# A nanobody against a DUF2493 protein from Snodgrassella

The surface covered by this nanobody joins one face of a helix to a neighbouring strand and the loop that follows it. It belongs to a DUF2493 domain-containing protein from Snodgrassella and presents a mixture of aromatic, aliphatic and polar side chains.

Target sequence: MNVIVCGGRDVSDDSFRRIVANALLFIHLGTPIDTLIDSGTSHGAVYLAREWAKVHNIQTQSFKALFNRYKGYCGHIRNKKMIDYALHHNAPKCGQNQVTLVVFKDKYSRGTKDIIKQAKQANIFVWIVDLENEAS

Starting nanobody (VHH): EVQLVESGGGQVETGGSLRLSCQASGSLSSLQAVAWFRQRPGKEREFVATIFIATGSLTYGSSVKGRFTISRDNAKSTVYLQMNSLKPEDTAVYYCYAFEKYTASWGQGTQVTVSS

Predicted complex (target, then binder):
Amino acid sequence: MNVIVCGGRDVSDDSFRRIVANALLFIHLGTPIDTLIDSGTSHGAVYLAREWAKVHNIQTQSFKALFNRYKGYCGHIRNKKMIDYALHHNAPKCGQNQVTLVVFKDKYSRGTKDIIKQAKQANIFVWIVDLENEAS
Amino acid sequence: EVQLVESGGGQVETGGSLRLSCQASGSLSSLQAVAWFRQRPGKEREFVATIFIATGSLTYGSSVKGRFTISRDNAKSTVYLQMNSLKPEDTAVYYCYAFEKYTASWGQGTQVTVSS
């Protein structure tokens, strides 16, 4: 199975490392992760997820939003590339890869609506992992 | 950490049905996901089904899809696995597994034996 990770850009503290690792391990125990696909963020939960994948000898593939001199940065195009890569890269003969989108949610993150929408349109399962402790 | 107790295992003939229960020590609302795994004789532990608590979304392993149903009862803090159209290949120890945030827990397992 291929896993796309996004969100949690503002949480880079090692205290969140355990939550990220446990979420990915839960998925990996269920259906082994072949490739972890990420949004190319150098910090936060995406960074922690990429480190976890490397420790577990899981392949990683990053997709950064690139500057386009005509339109500026385009996360929508990057998100489409991640989904297409996850579904089709080294796909089985008679189909496409099984894919899960993991969204690491913190209280500051709002930049994941587009990838969630695209994932649902592609019939990709979406799991929203809460990184914040509730006060109660 | 959450304690999990499985029950409902036993012996059943091919084509029969069983319902497994996984009772959590606290509210299910404190969990992010609960899954069933199984270990067949001489095999590694394999995925059966998951319920994602916040959304109620379900996923199934390919070998059980269409035959098994995962469900919950929040009032009893219990997750169920309804197993229909049982086959000898379904003979295994079935484990409940739950994810909170900082911890994950296994139950001790319950034996299911499907006779020919």

Residues are numbered sequentially along each chain, not by an antibody scheme. On the target's helix, Phe26 is surrounded by the binder's Ala33, Ala35, Thr50, Tyr97 and Phe99. The binder's Tyr102 lies toward one end of the helix, and its framework residues Phe37 and Phe47 toward the other. On the target's strand, Phe125 meets the binder's Phe52, Ser57 and Thr59.

All structures and binding effects described here come from calculation, and none has been measured in a laboratory. Each variant makes one substitution in the baseline, meaning the best design so far, and is compared with it.

## K101D

Lys101, in the binder's CDR3, forms a hydrogen bond to the backbone of the target's Glu132. Replacing it with aspartate is predicted to be very harmful, and the variant has no reliable binding pose. The shorter side chain probably loses that bond while bringing negative charge close to an acidic loop.

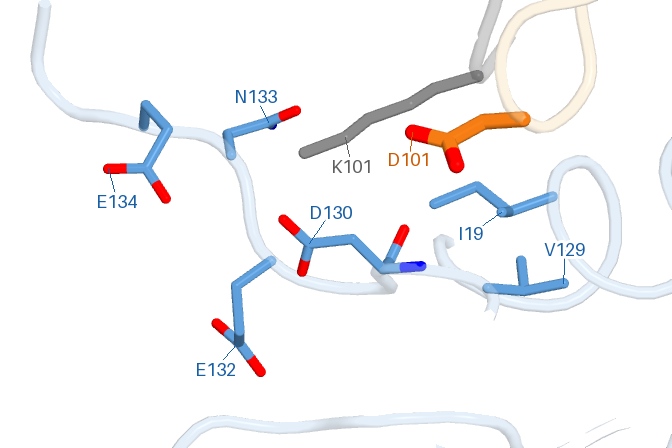
K101D is overlaid on the baseline pose, with the old side chain gray, the new one orange, and target residues including Ile19, Asp130 and Glu132 blue. Only one of the repeated predictions is pictured each time, with dashes for its possible hydrogen bonds; the discussion ignores those that don't recur across predictions.

## F52L

Phe52 in CDR2 rests against the target's Phe125 and Trp127. With leucine in its place, the design is a far poorer predicted binder, and its position on the target becomes uncertain. Leucine is still hydrophobic, so the missing feature may be the broad, flat ring that spans two aromatic neighbours.

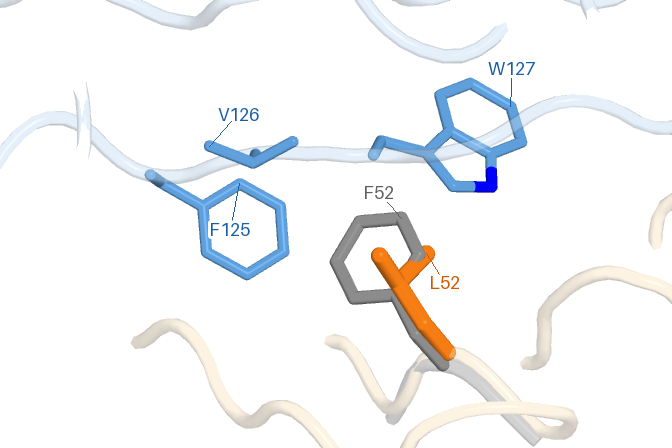
F52L is overlaid on the baseline pose beside the target's Phe125, Val126 and Trp127.

## T50F

This variant puts phenylalanine in place of the binder's Thr50, a CDR2 residue that touches the target's Phe26. The calculation strongly disfavors it and settles on no convincing complex. Aromatic rings often pair well, but the space around Phe26 is probably too crowded for another.

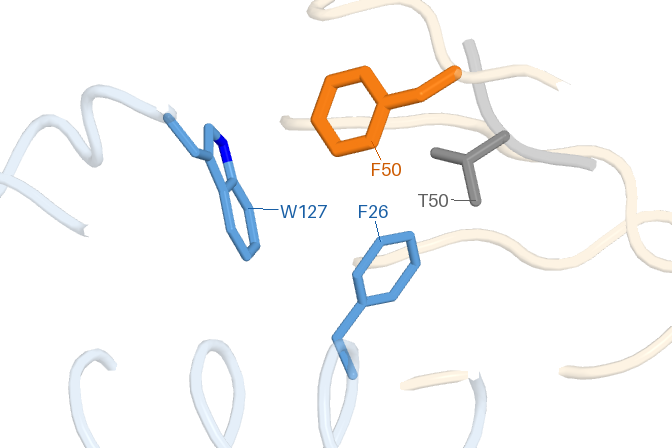
T50F is shown with the target's Phe26 and Trp127.

## T50L

Leucine offers a more modest enlargement of the same threonine beside the target's Phe26. The variant underperforms badly in silico, with no dependable pose. Both replacements add bulk and remove a hydroxyl group, so either the size or the polarity of threonine could be what matters.

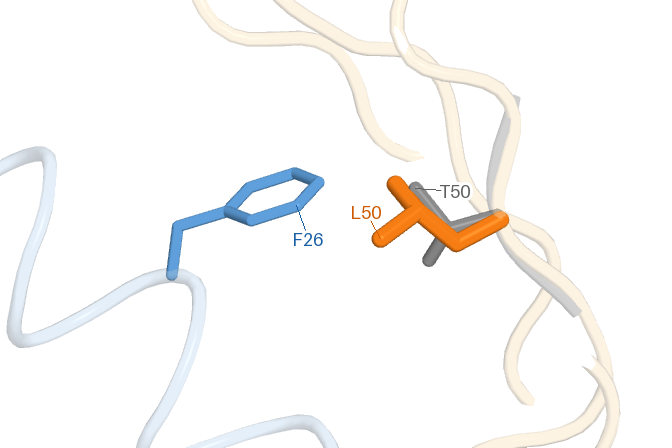
T50L is superimposed on the baseline pose next to the target's Phe26.

## Q32M

Gln32 in CDR1 only grazes the target from Trp127 to Asp130. Methionine, similar in length but nonpolar, is expected to reduce affinity sharply. The variant cannot be placed with confidence, a result that the faint original contacts do not explain, although the amide may have a polar role.

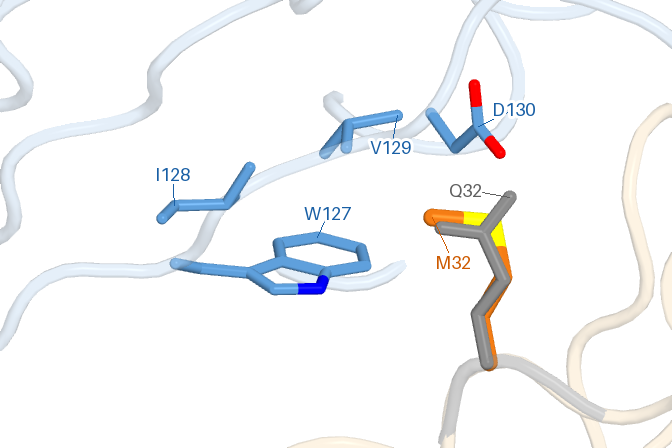
Q32M is laid onto the baseline pose alongside the target's Trp127, Ile128, Val129 and Asp130.

## S57D

Ser57 in CDR2 lies against the target's Phe125. Changing it to aspartate is predicted to be helpful, and this variant becomes the baseline.

Asp57 keeps the contact with Phe125, while elsewhere the backbone of the binder's Lys101 gains a hydrogen bond to the target's Asn22. The new carboxylate has no evident charged partner, so local contacts do not account for the gain. A small adjustment in how the nanobody sits is one possibility.

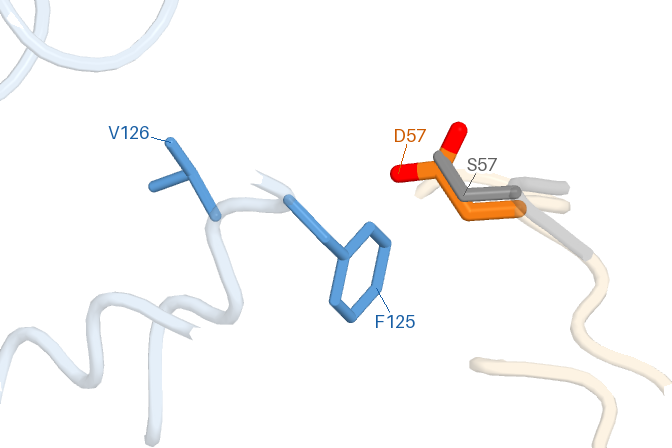
S57D is shown beside the target's Phe125 and Val126.

## Q32K

In the new baseline, the binder's Gln32 forms a hydrogen bond to the backbone of the target's Asp130. Lysine at this position is strongly disfavored by the calculation, which yields no trustworthy pose. A positive charge might seem suited to a nearby aspartate, but the original partner is the backbone, and an amide may meet its geometry better than a long, flexible amine.

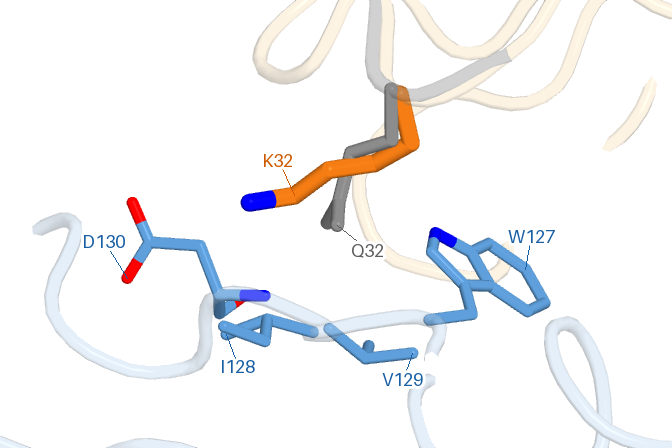
Q32K is overlaid on the baseline pose near the target's Trp127 through Asp130.

## A33I

Ala33 in CDR1 touches the target's Phe26, and isoleucine gives it a larger, branched side chain. The result is a much poorer predicted binder with no well-defined placement. Alanine's methyl group probably fills the available room already, so extra carbon atoms would push the target's ring away.

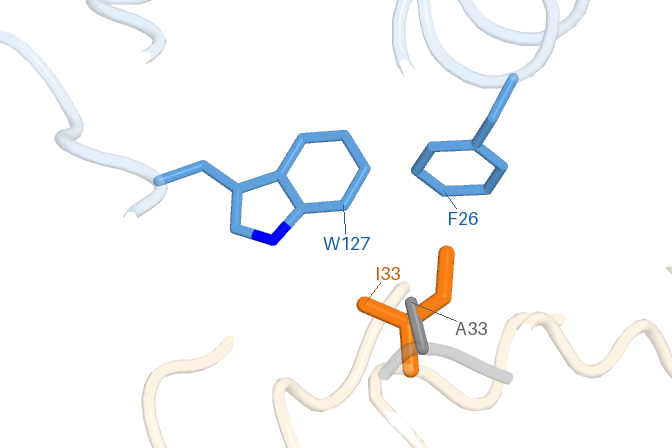
A33I appears with the target's Phe26 and Trp127.

## K101R

The binder's Lys101 now contacts the target's Ile19 and Leu131, and its backbone bonds to Asn22. Substituting arginine is expected to enhance affinity, and K101R joins S57D in the baseline.

Arg101 lies against the target's Ile19, Asp130 and Glu132. It forms a salt bridge with Asp130 and a hydrogen bond to that residue's backbone, although the Leu131 contact and the Asn22 bond drop out. The guanidinium group keeps the positive charge and offers a wider array of hydrogen-bond donors, which plausibly suits the acidic loop. The poor result with aspartate here fits the same reading.

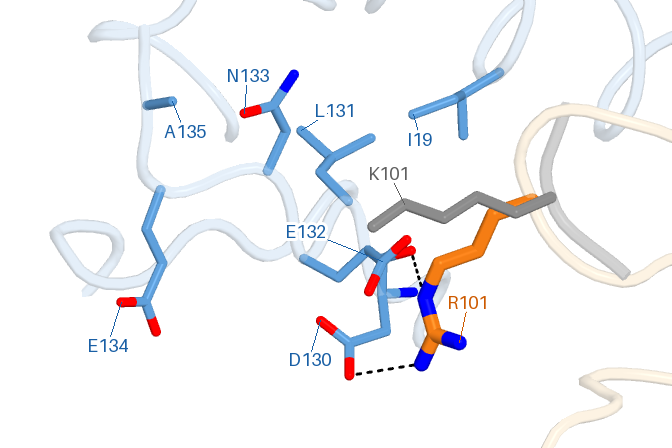
K101R is shown with the target's Ile19 and the stretch from Asp130 to Ala135.

## A54K

Ala54 in CDR2 makes no lasting contact with the target. A variant with lysine here outperforms the baseline in silico, and the substitution is carried forward.

Lys54 reaches the target's Asp130 and forms a salt bridge, the likely source of the gain. The binder's Arg101 also rearranges, trading its hydrogen bond to the backbone of Asp130 for one to the backbone of Leu131, while its own backbone bonds to Asn22. A position outside the interface can thus join it when given enough reach and a complementary charge.

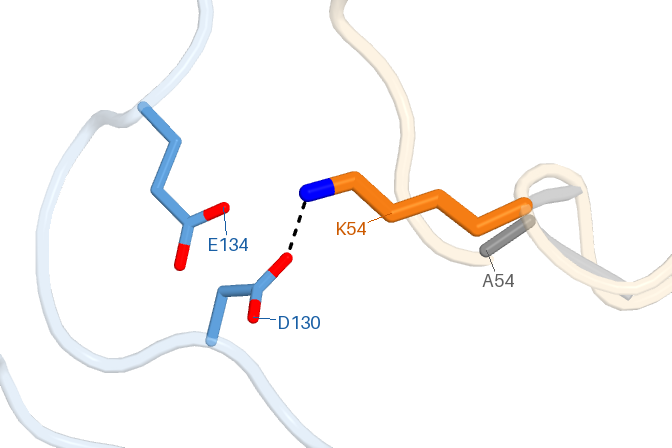
A54K is shown with the target's Asp130 and Glu134.

## A35I

Ala35 in CDR1 is another small residue against the target's Phe26. Enlarging it to isoleucine is predicted to be very harmful, and no credible bound arrangement emerges. As at position 33, the likely value of alanine is the space it leaves for the target's ring.

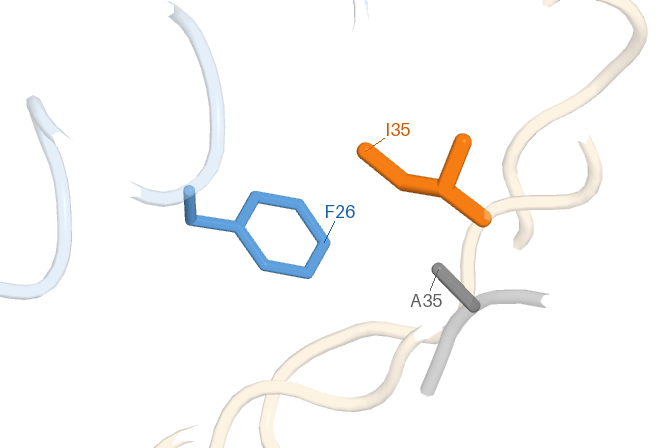
A35I appears next to the target's Phe26.

## Q32N

The binder's Gln32 touches the target's Asp130 and bonds to its backbone. Asparagine keeps the amide on a chain one carbon shorter, and the calculation heavily disfavors it.

Asn32 merely brushes the target's Trp127 and no longer bonds to Asp130. The binder also loses the salt bridge from Lys54 to Asp130 and the backbone bond from Arg101 to Asn22. Taken with the methionine and lysine variants, this suggests that the position needs both an amide and the reach of glutamine, and that its contact helps align other parts of the interface.

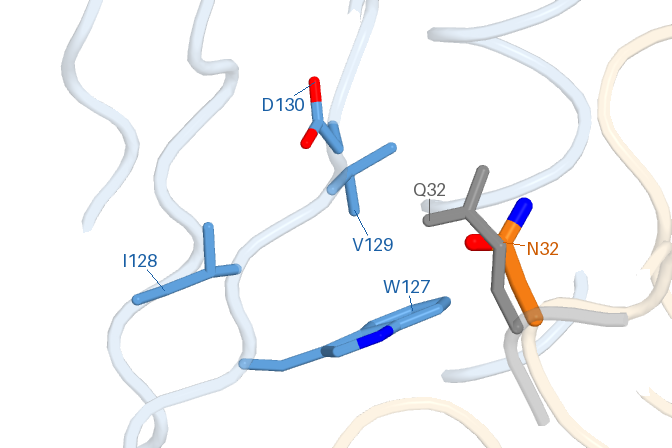
Q32N is shown alongside the target's Trp127, Ile128, Val129 and Asp130.

## F52V

Valine replaces the binder's Phe52, which still lies across the target's Phe125 and Trp127. A large loss of affinity is expected, and the pose is left unresolved. Valine is smaller than the leucine tried earlier, and both results point to a need for the size or aromatic character of phenylalanine.

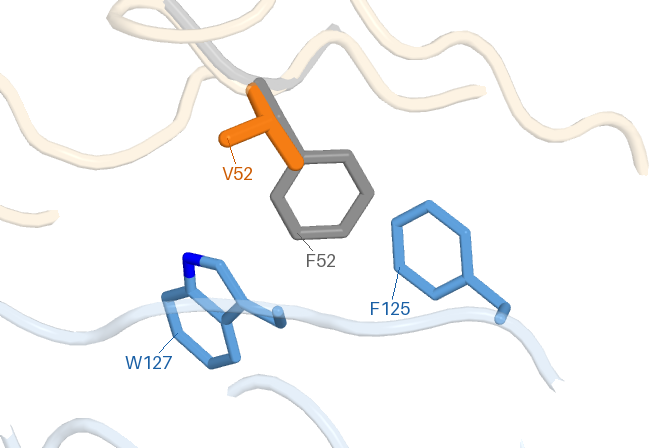
F52V is superimposed on the baseline pose with the target's Phe125 and Trp127.

## V34L

Val34 sits between the two CDR1 alanines but has only marginal contact with the target's Phe26. Leucine here is predicted to be harmless, with no clear benefit, so the baseline keeps valine. Leu34 is just as peripheral to Phe26. Side chains alternate direction along a strand, and this one probably points into the nanobody's core.

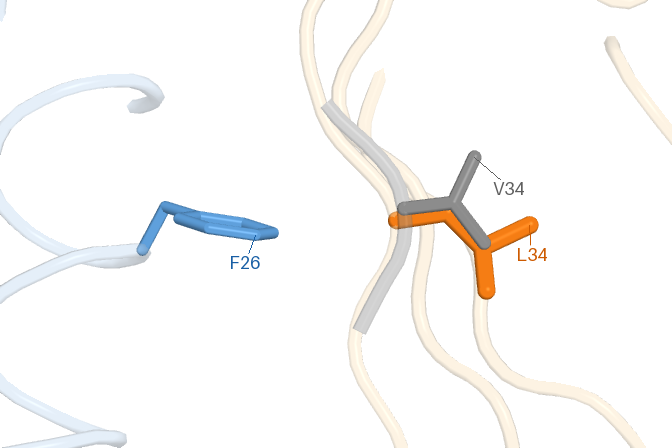
V34L is shown with the target's Phe26.

## Y97I

Tyr97 in CDR3 presses against the target's Phe26 and Leu29. Its isoleucine variant falls far below the baseline in silico and has no secure position on the target. A shorter, branched side chain probably cannot cover both helix residues as the ring does, though loss of the hydroxyl may also contribute.

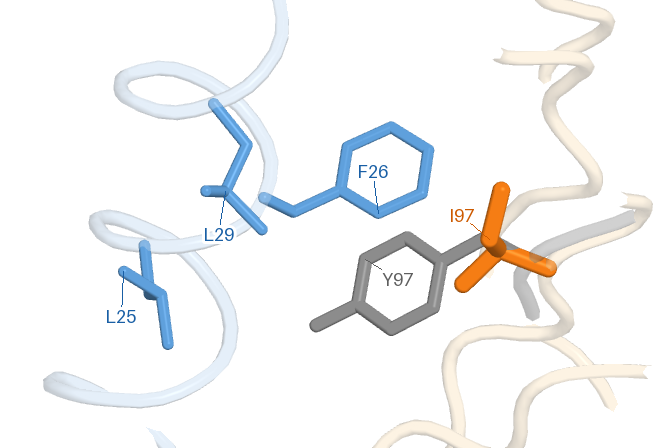
Y97I is laid onto the baseline pose beside the target's Leu25, Phe26 and Leu29.

## V34S

Serine puts a small polar group in place of the binder's Val34, which only skims the target's Phe26. This variant is a poorer predicted binder, and valine stays. Ser34 remains at the fringe of Phe26, and the binder's Gln32 even gains a contact with the target's Val129, so the interface does not explain the decline. Since leucine is tolerated, a hydrophobic side chain may be needed to support CDR1 from within.

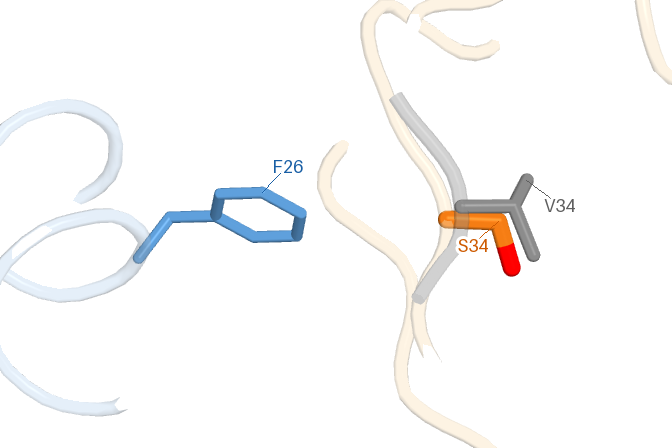
V34S is shown with the target's Phe26.

## The design with S57D, K101R and A54K

The best design overall carries S57D, K101R and A54K. It is a far better predicted binder than the starting nanobody, and its interface is modelled with confidence.

Final sequence: EVQLVESGGGQVETGGSLRLSCQASGSLSSLQAVAWFRQRPGKEREFVATIFIKTGDLTYGSSVKGRFTISRDNAKSTVYLQMNSLKPEDTAVYYCYAFERYTASWGQGTQVTVSS

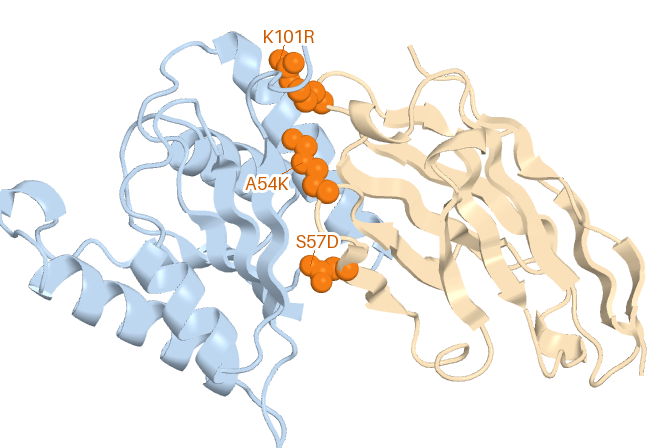
The whole final complex is shown with the target pale blue, the binder pale orange, and the side chains that differ from the start as orange spheres.

## What this target wants from a binder

The predictions favor a close-fitting pocket for the target's Phe26, with small residues at binder positions 33, 35 and 50 and the ring of Tyr97 alongside. They also favor aromatic Phe52 against the target's Phe125 and Trp127. The binder's Phe37, Phe47, Phe99 and Tyr102 complete the modelled contact with the helix, but no variant tests them.

Around the target's Asp130 and the adjoining acidic loop, the calculations favor long, positively charged side chains, namely Arg101 and Lys54, together with Gln32 to bond to the target's backbone. Aspartate is preferred to serine at binder position 57 for reasons that remain unclear, and position 34 accepts either valine or leucine.

The predictions argue against adding bulk to the Phe26 pocket, exchanging the rings at binder positions 52 and 97 for aliphatic groups, placing an acid at 101 or serine at 34, and shortening Gln32 or removing its amide. They favor preserving the fit of the hydrophobic centre while adding charged contacts at its edge.